The binder covers a patch made of one helix, the edge of a neighbouring strand and two loops, where nonpolar side chains lie beside several acidic ones. This surface belongs to a muconolactone Delta-isomerase family protein from Actinomycetes.

Target sequence: MRYIVVSTNTSDATDLLAAEGERATQLVADGVFLTVWPKADMTGAVVLAEAADDEAIRRALDTMPTIAAEAGTYEIIPLLEGASRP

The starting design is a helical minibinder of 67 residues: MAELFKKLLKLIRPYLAPFQAETFQGGIRLVENAKSPEKRKRREKAVSKLAKFYEKVAEEAIEKANQ

Every complex described here is a computer model, and every outcome is a prediction drawn from it, with nothing measured.

At the start, the binder's second helix meets the target through Phe19, Gln20, Arg29 and Leu30, and its third through Arg42, Ala46, Leu50 and Phe53. Each variant is compared with its parent, the best design so far. Mutations are always in the binder, and target residues are marked as such.

## Positions 50 and 53

What happens when Leu50 goes to Glu and Phe53 to Tyr? Predicted affinity decreases sharply. In the parent, Leu50 rests against target Leu17 and Ala18, and Phe53 against target Glu22 and Thr25. The variant cannot be placed reliably, so its contacts are unknown. A charge facing nonpolar residues is a plausible cost, though the tyrosine may contribute.

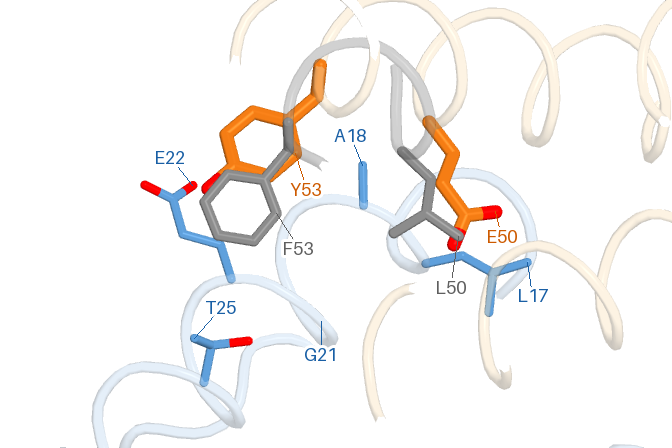
Leu50 to Glu and Phe53 to Tyr near target Leu17, Ala18, Glu22 and Thr25, with old side chains gray, new ones orange and target residues blue. Dashes in these pictures mark polar contacts in a single prediction; the description keeps to bonds found in a majority of the models.

## Positions 23 and 26

How does the second helix take Thr23 to Ile with Gly26 to Trp? The modelled interaction gets much weaker. Ile23 finds no steady partner. Trp26 reaches target Leu17, Pro38 and Met42, but Arg29 loses its hydrogen bond to the backbone of target Ala40. The bulky ring may disturb how the helix sits, despite its added contacts.

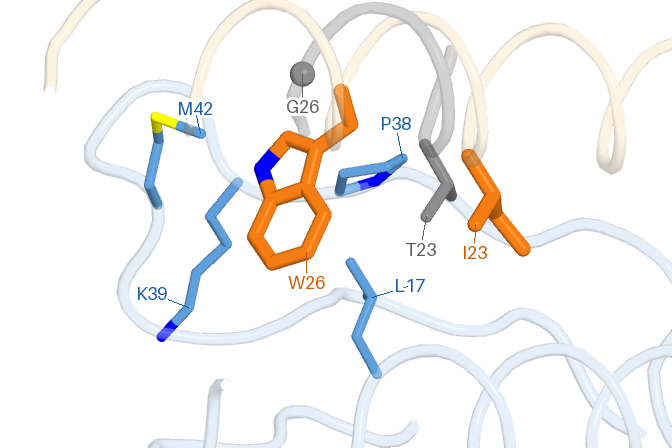
Thr23 to Ile and Gly26 to Trp beside target Leu17, Pro38 and Met42.

## Positions 19 and 50

What about Phe19 to Trp with Leu50 to Gln? The pair is computed to be favorable, and this variant becomes the parent. Trp19 keeps target Ala24, Val28 and Val36 while trading target Pro38 for Thr25. Gln50 meets the same residues as leucine did. The broader ring may better cover the surface between helix and strand, although its effect is not isolated.

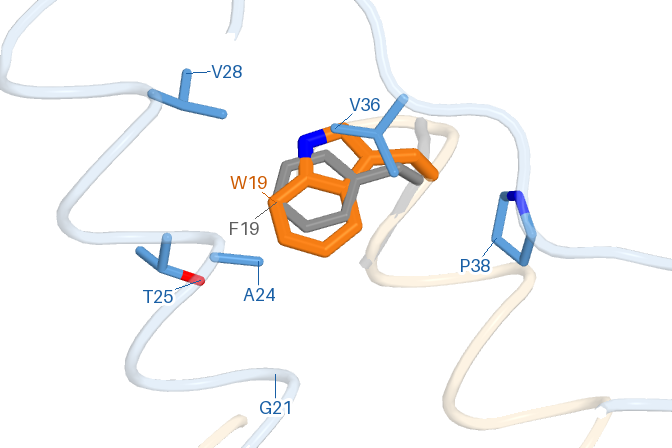
Phe19 to Trp among target Ala24, Thr25, Val28 and Val36.

## Positions 23 and 50

Where do Thr23 to Tyr and Gln50 back to Leu lead? Predicted affinity increases, giving a new parent with Trp19, Tyr23 and Leu50. Threonine only grazes the target, whereas tyrosine lies against target Leu17, Gly21, Pro38 and Met42 and hydrogen bonds to the backbone of that leucine. Arg42 also gains contact with target Thr14, and Ala46 with target Leu17. Tyrosine seems to fill unused space, while Leu50 probably suits its unchanged nonpolar partners better than glutamine. Either could supply the gain.

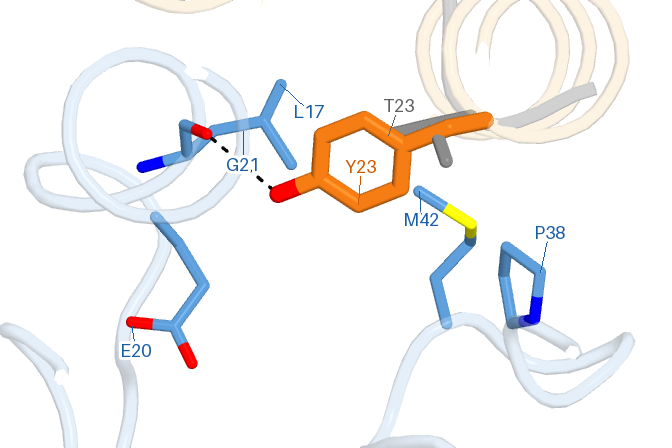
Thr23 to Tyr beside target Leu17, Gly21, Pro38 and Met42.

## Positions 23 and 42

What follows from Tyr23 to His and Arg42 to Lys? Predicted affinity is about the same, and the parent stays. His23 keeps target Leu17 and Pro38 without the hydrogen bond. Lys42 keeps the salt bridge to target Asp12 but loses the one to target Asp15. A smaller ring and a retained positive charge apparently suffice.

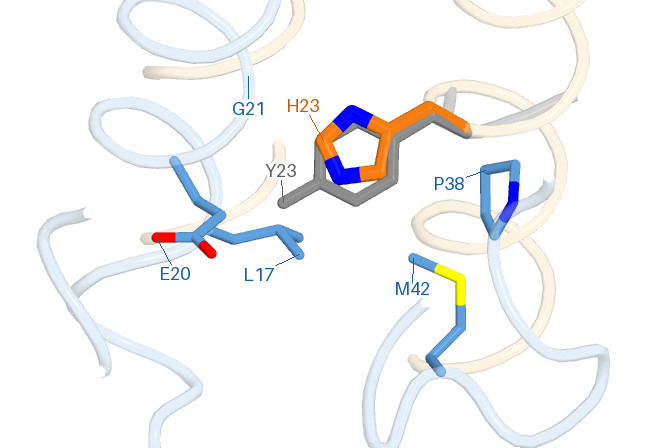
Tyr23 to His near target Leu17 and Pro38.

## Positions 33 and 48

And Asn33 to Lys together with Ser48 to Leu? The pair is computed to be roughly neutral and is not kept. Neither position holds a steady contact with the target, before or after. Arg29 loses its hydrogen bond to target Ala40, which suggests that this bond counts for little.

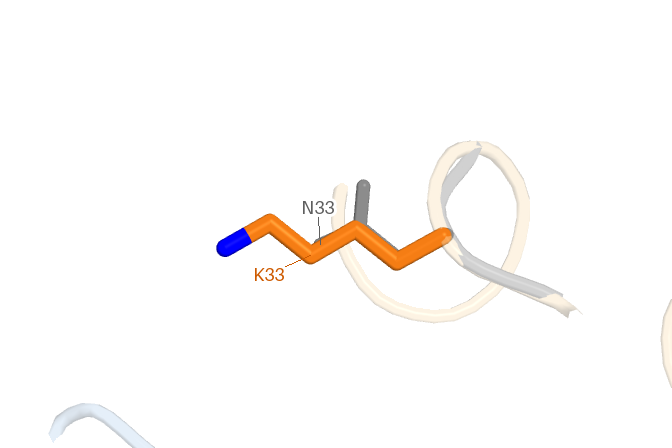
Asn33 to Lys, with no target residue near enough to draw.

## Positions 23 and 43

How do Tyr23 to Met and Arg43 to Lys fare? The modelled interaction holds about level, leaving the parent in place. Met23 lies along target Leu17, Glu20 and Gly21 with no hydrogen bond, and position 43 only brushes target Thr14 either way. A long, flexible side chain can apparently stand in for the ring.

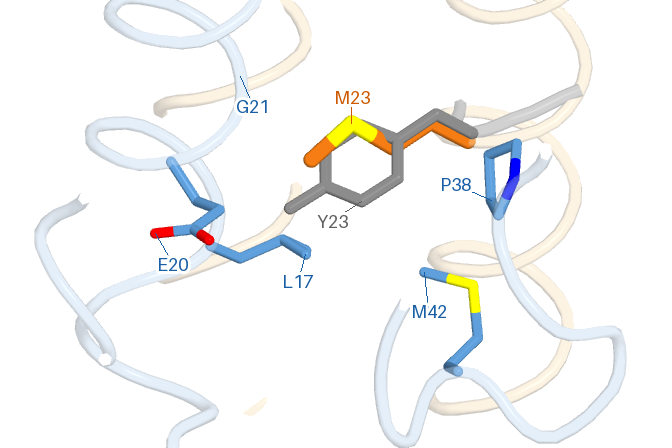
Tyr23 to Met alongside target Leu17, Glu20 and Gly21.

## Positions 46 and 50

What is the effect of Ala46 to Gly with Leu50 to Ile? It is computed to be strongly unfavorable. Glycine gives up alanine's close fit against target Thr14 and Leu17, and Arg42 also loses target Thr14. Ile50 keeps leucine's partners. The missing methyl group may matter, and both new residues favor a helix less than those they replace.

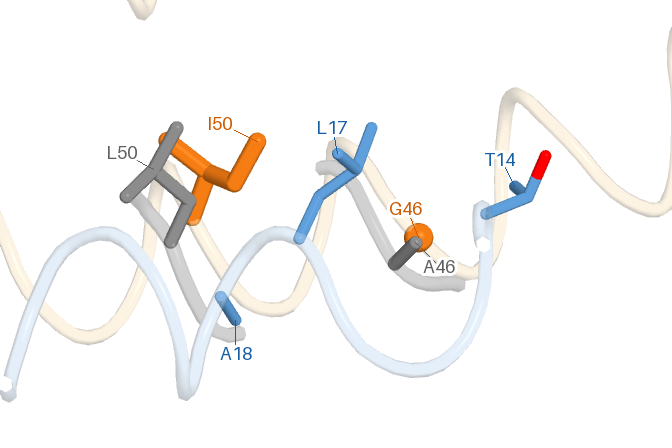
Ala46 to Gly and Leu50 to Ile facing target Thr14, Leu17 and Ala18.

## Positions 26 and 53

What if Gly26 goes to Trp and Phe53 to Leu? Predicted affinity drops steeply. Trp26 touches target Leu17, Pro38 and Met42 and hydrogen bonds to the backbone of target Lys39. However, Tyr23 loses target Met42, and Leu53 fails to reach target Thr25. Tryptophan may be competing for a surface that Tyr23 already covers.

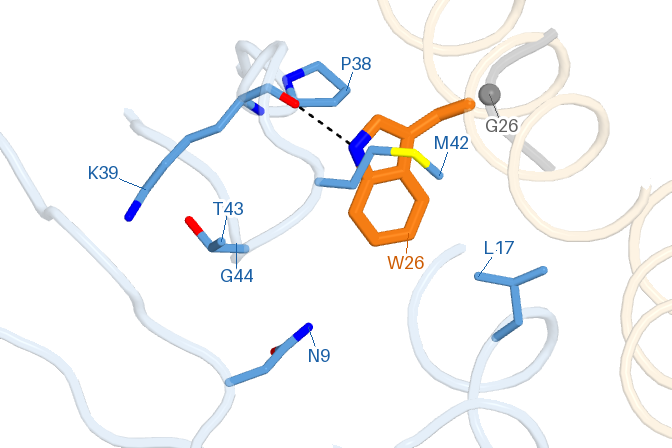
Gly26 to Trp near target Leu17, Pro38, Lys39 and Met42.

## Positions 42 and 53

How does the interface respond to Arg42 to Phe and Phe53 to Val? The modelled interaction gets weaker. Phe42 leans on target Thr14 and Asp15, but an uncharged ring cannot replace the salt bridges to the target's aspartates. Val53 keeps target Glu22 and loses target Thr25. Lost charge pairing and lost reach could both contribute.

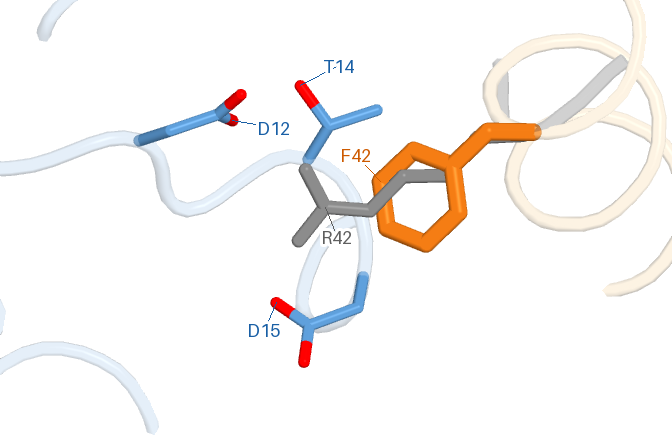
Arg42 to Phe beside target Asp12, Thr14 and Asp15.

## Positions 19 and 23

What comes of Trp19 to Phe with Tyr23 to Leu? Predicted affinity decreases. Phe19 meets the same residues as tryptophan, while Leu23 loses target Gly21 and the backbone hydrogen bond. Since histidine at 23 loses these too at no evident cost, the smaller ring at 19 is a reasonable suspect.

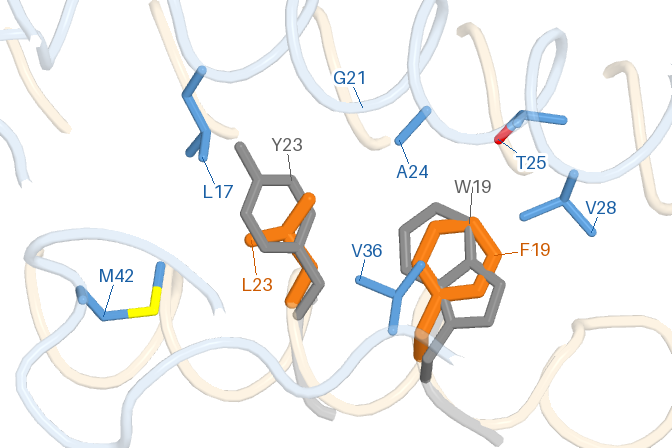
Trp19 to Phe and Tyr23 to Leu near target Leu17, Ala24, Val28 and Val36.

## Positions 27 and 53

Which way do Gly27 to Ala and Phe53 to Leu move the design? They are computed to be unfavorable. Position 27 still only skims target Leu17 and Met42. Leu53 keeps target Glu22 but exchanges target Thr25 for Ala18, so it seems not to span the stretch of helix that the flat ring covers.

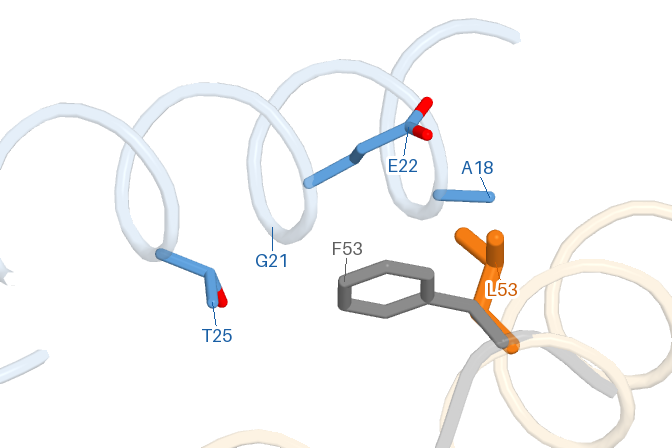
Phe53 to Leu facing target Ala18, Glu22 and Thr25.

## Leucines at 26 and 53

What if Phe53 to Leu comes with Gly26 to Leu instead? The modelled interaction becomes far weaker. Leu26 takes up contact with target Met42 as Tyr23 loses it, Arg29 loses its hydrogen bond, and Leu53 again misses target Thr25. The fall exceeds that of the previous variant, which points to bulk at 26 as an added burden.

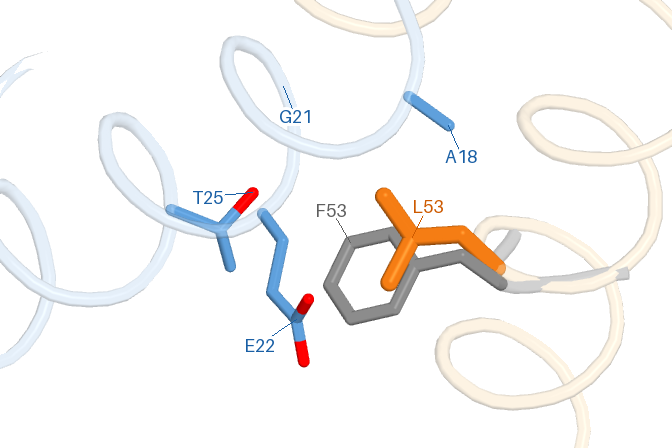
Phe53 to Leu near target Gly21, Glu22 and Thr25.

## Positions 19 and 26

How about Trp19 to Asn and Gly26 to Met? Predicted affinity decreases greatly. Small, polar Asn19 retains only target Val36, giving up target Ala24, Thr25 and Val28. Met26 reaches target Pro38 and Met42, and Tyr23 once more loses the latter. Lost nonpolar cover and crowding probably combine.

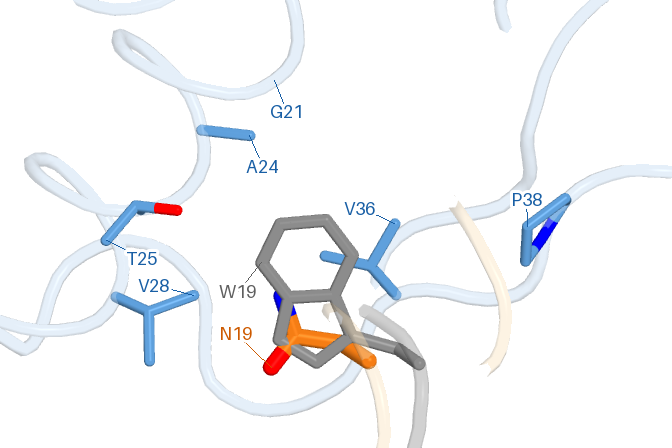
Trp19 to Asn among target Ala24, Thr25, Val28 and Val36.

## Positions 23 and 53

What do Tyr23 to Trp and Phe53 to Pro bring? The combination is computed to be highly unfavorable. Trp23 preserves the backbone hydrogen bond and most of tyrosine's partners, whereas Pro53 has no steady hold on the target. Proline also tends to break helices, making it the likelier cause.

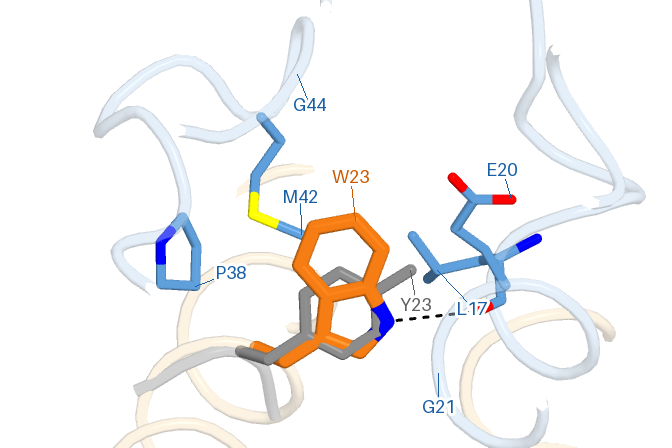
Tyr23 to Trp beside target Leu17, Glu20, Pro38 and Met42.

## Positions 49 and 53

How does the third helix take Lys49 to Arg with Phe53 to Met? The modelled interaction weakens. Arg49 stays at the fringe, near target Asp15 and Ala18. Met53 touches target Gly21 and Glu22 but not Thr25, suggesting that nonpolar character alone does not replace the ring.

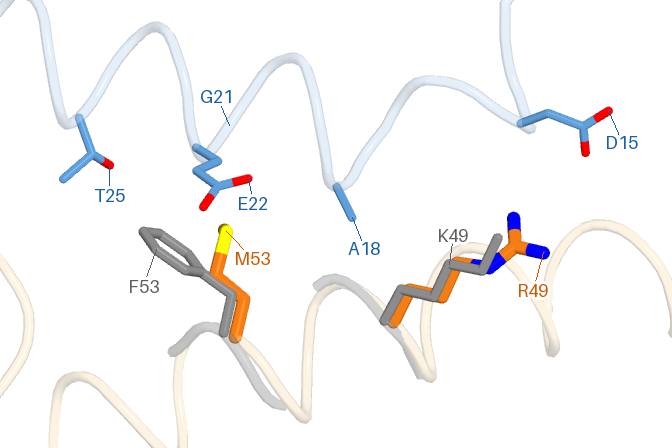
Lys49 to Arg and Phe53 to Met near target Asp15, Ala18, Glu22 and Thr25.

## Positions 19 and 53

Where does Trp19 to Phe with Phe53 to Ile leave the design? Predicted affinity goes down. Phe19 retains tryptophan's partners with a smaller surface. Ile53 swaps target Thr25 for Ala18, and Ala46 loses target Leu17. Both mutations shrink a side chain at the interface, and their shares cannot be separated.

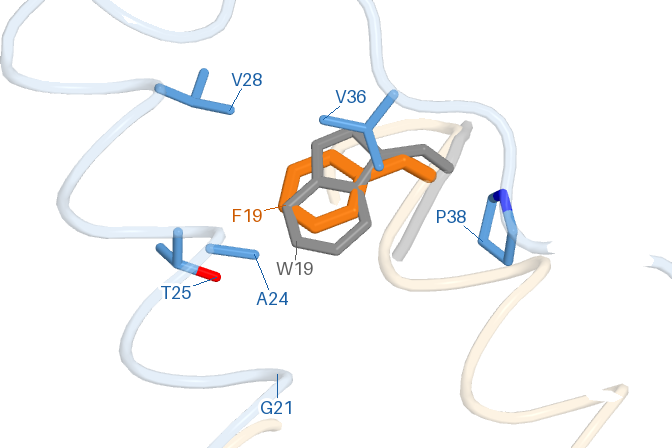
Trp19 to Phe facing target Ala24, Thr25, Val28 and Val36.

## Positions 23 and 53 again

What results from Tyr23 to Val and Phe53 to Gln? The modelled interaction gets much weaker. Short Val23 reaches only target Pro38. Gln53 hydrogen bonds to the backbone of target Ala18 but loses target Thr25, while Arg42 and Ala46 lose target Thr14 and Leu17, respectively. The new bond apparently cannot repay so much lost packing.

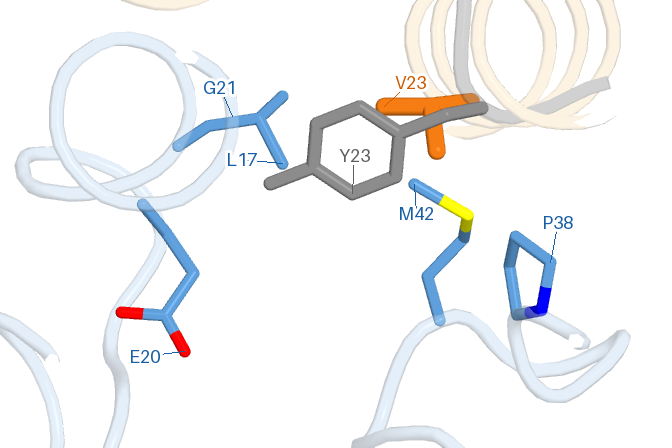
Tyr23 to Val near target Leu17, Gly21, Pro38 and Met42.

## Positions 19 and 29

What happens with Trp19 to Tyr and Arg29 to Met? Predicted affinity is essentially unchanged, so the parent stays. Tyr19 keeps target Val28 and Val36, loses target Ala24 and hydrogen bonds to target Thr25, which may offset its smaller ring. Met29 gives up the bond to target Ala40, which again looks dispensable.

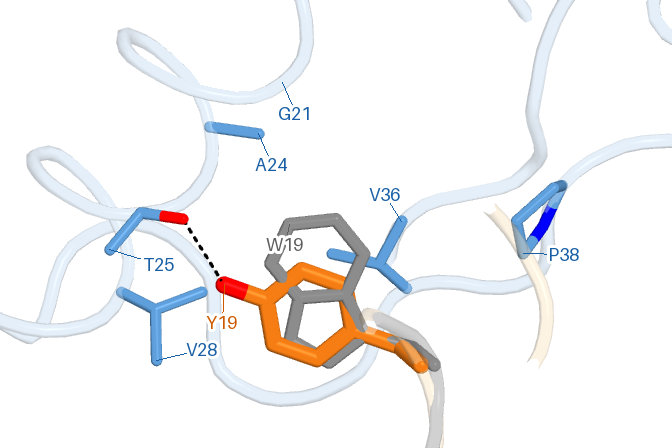
Trp19 to Tyr beside target Thr25, Val28 and Val36.

## What this target wants

The best design is the fourth variant, which differs from the start by Phe19 to Trp and Thr23 to Tyr. Its predicted affinity is far higher than the starting design's, and its interface is modelled with confidence.

Final sequence: MAELFKKLLKLIRPYLAPWQAEYFQGGIRLVENAKSPEKRKRREKAVSKLAKFYEKVAEEAIEKANQ

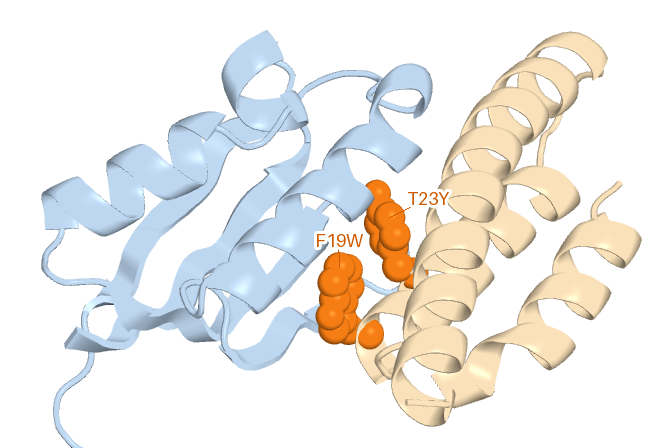
The whole final complex, with the target pale blue, the binder pale orange and the changed side chains, Trp19 and Tyr23, as orange spheres.

Because the mutations come in pairs, the preference at any one position is an inference. On the binder's second helix, the predictions favor a large aromatic at 19 over target Val28 and Val36, either tryptophan or a hydrogen-bonding tyrosine. At 23 they favor a side chain long enough to reach target Leu17: tyrosine, with histidine and methionine about level.

On the third helix, they favor a positive charge at 42 beside target Asp12 and Asp15, alanine at 46, leucine at 50 against target Leu17 and Ala18, and phenylalanine at 53 across target Glu22 and Thr25. Every variant that replaces Phe53 fares worse.

The predictions argue against bulky replacements for Gly26, short side chains at 19 or 23, a negative charge at 50, and glycine or proline in the contact face of the third helix. They favor close packing along the target's helix and strand more consistently than any single hydrogen bond.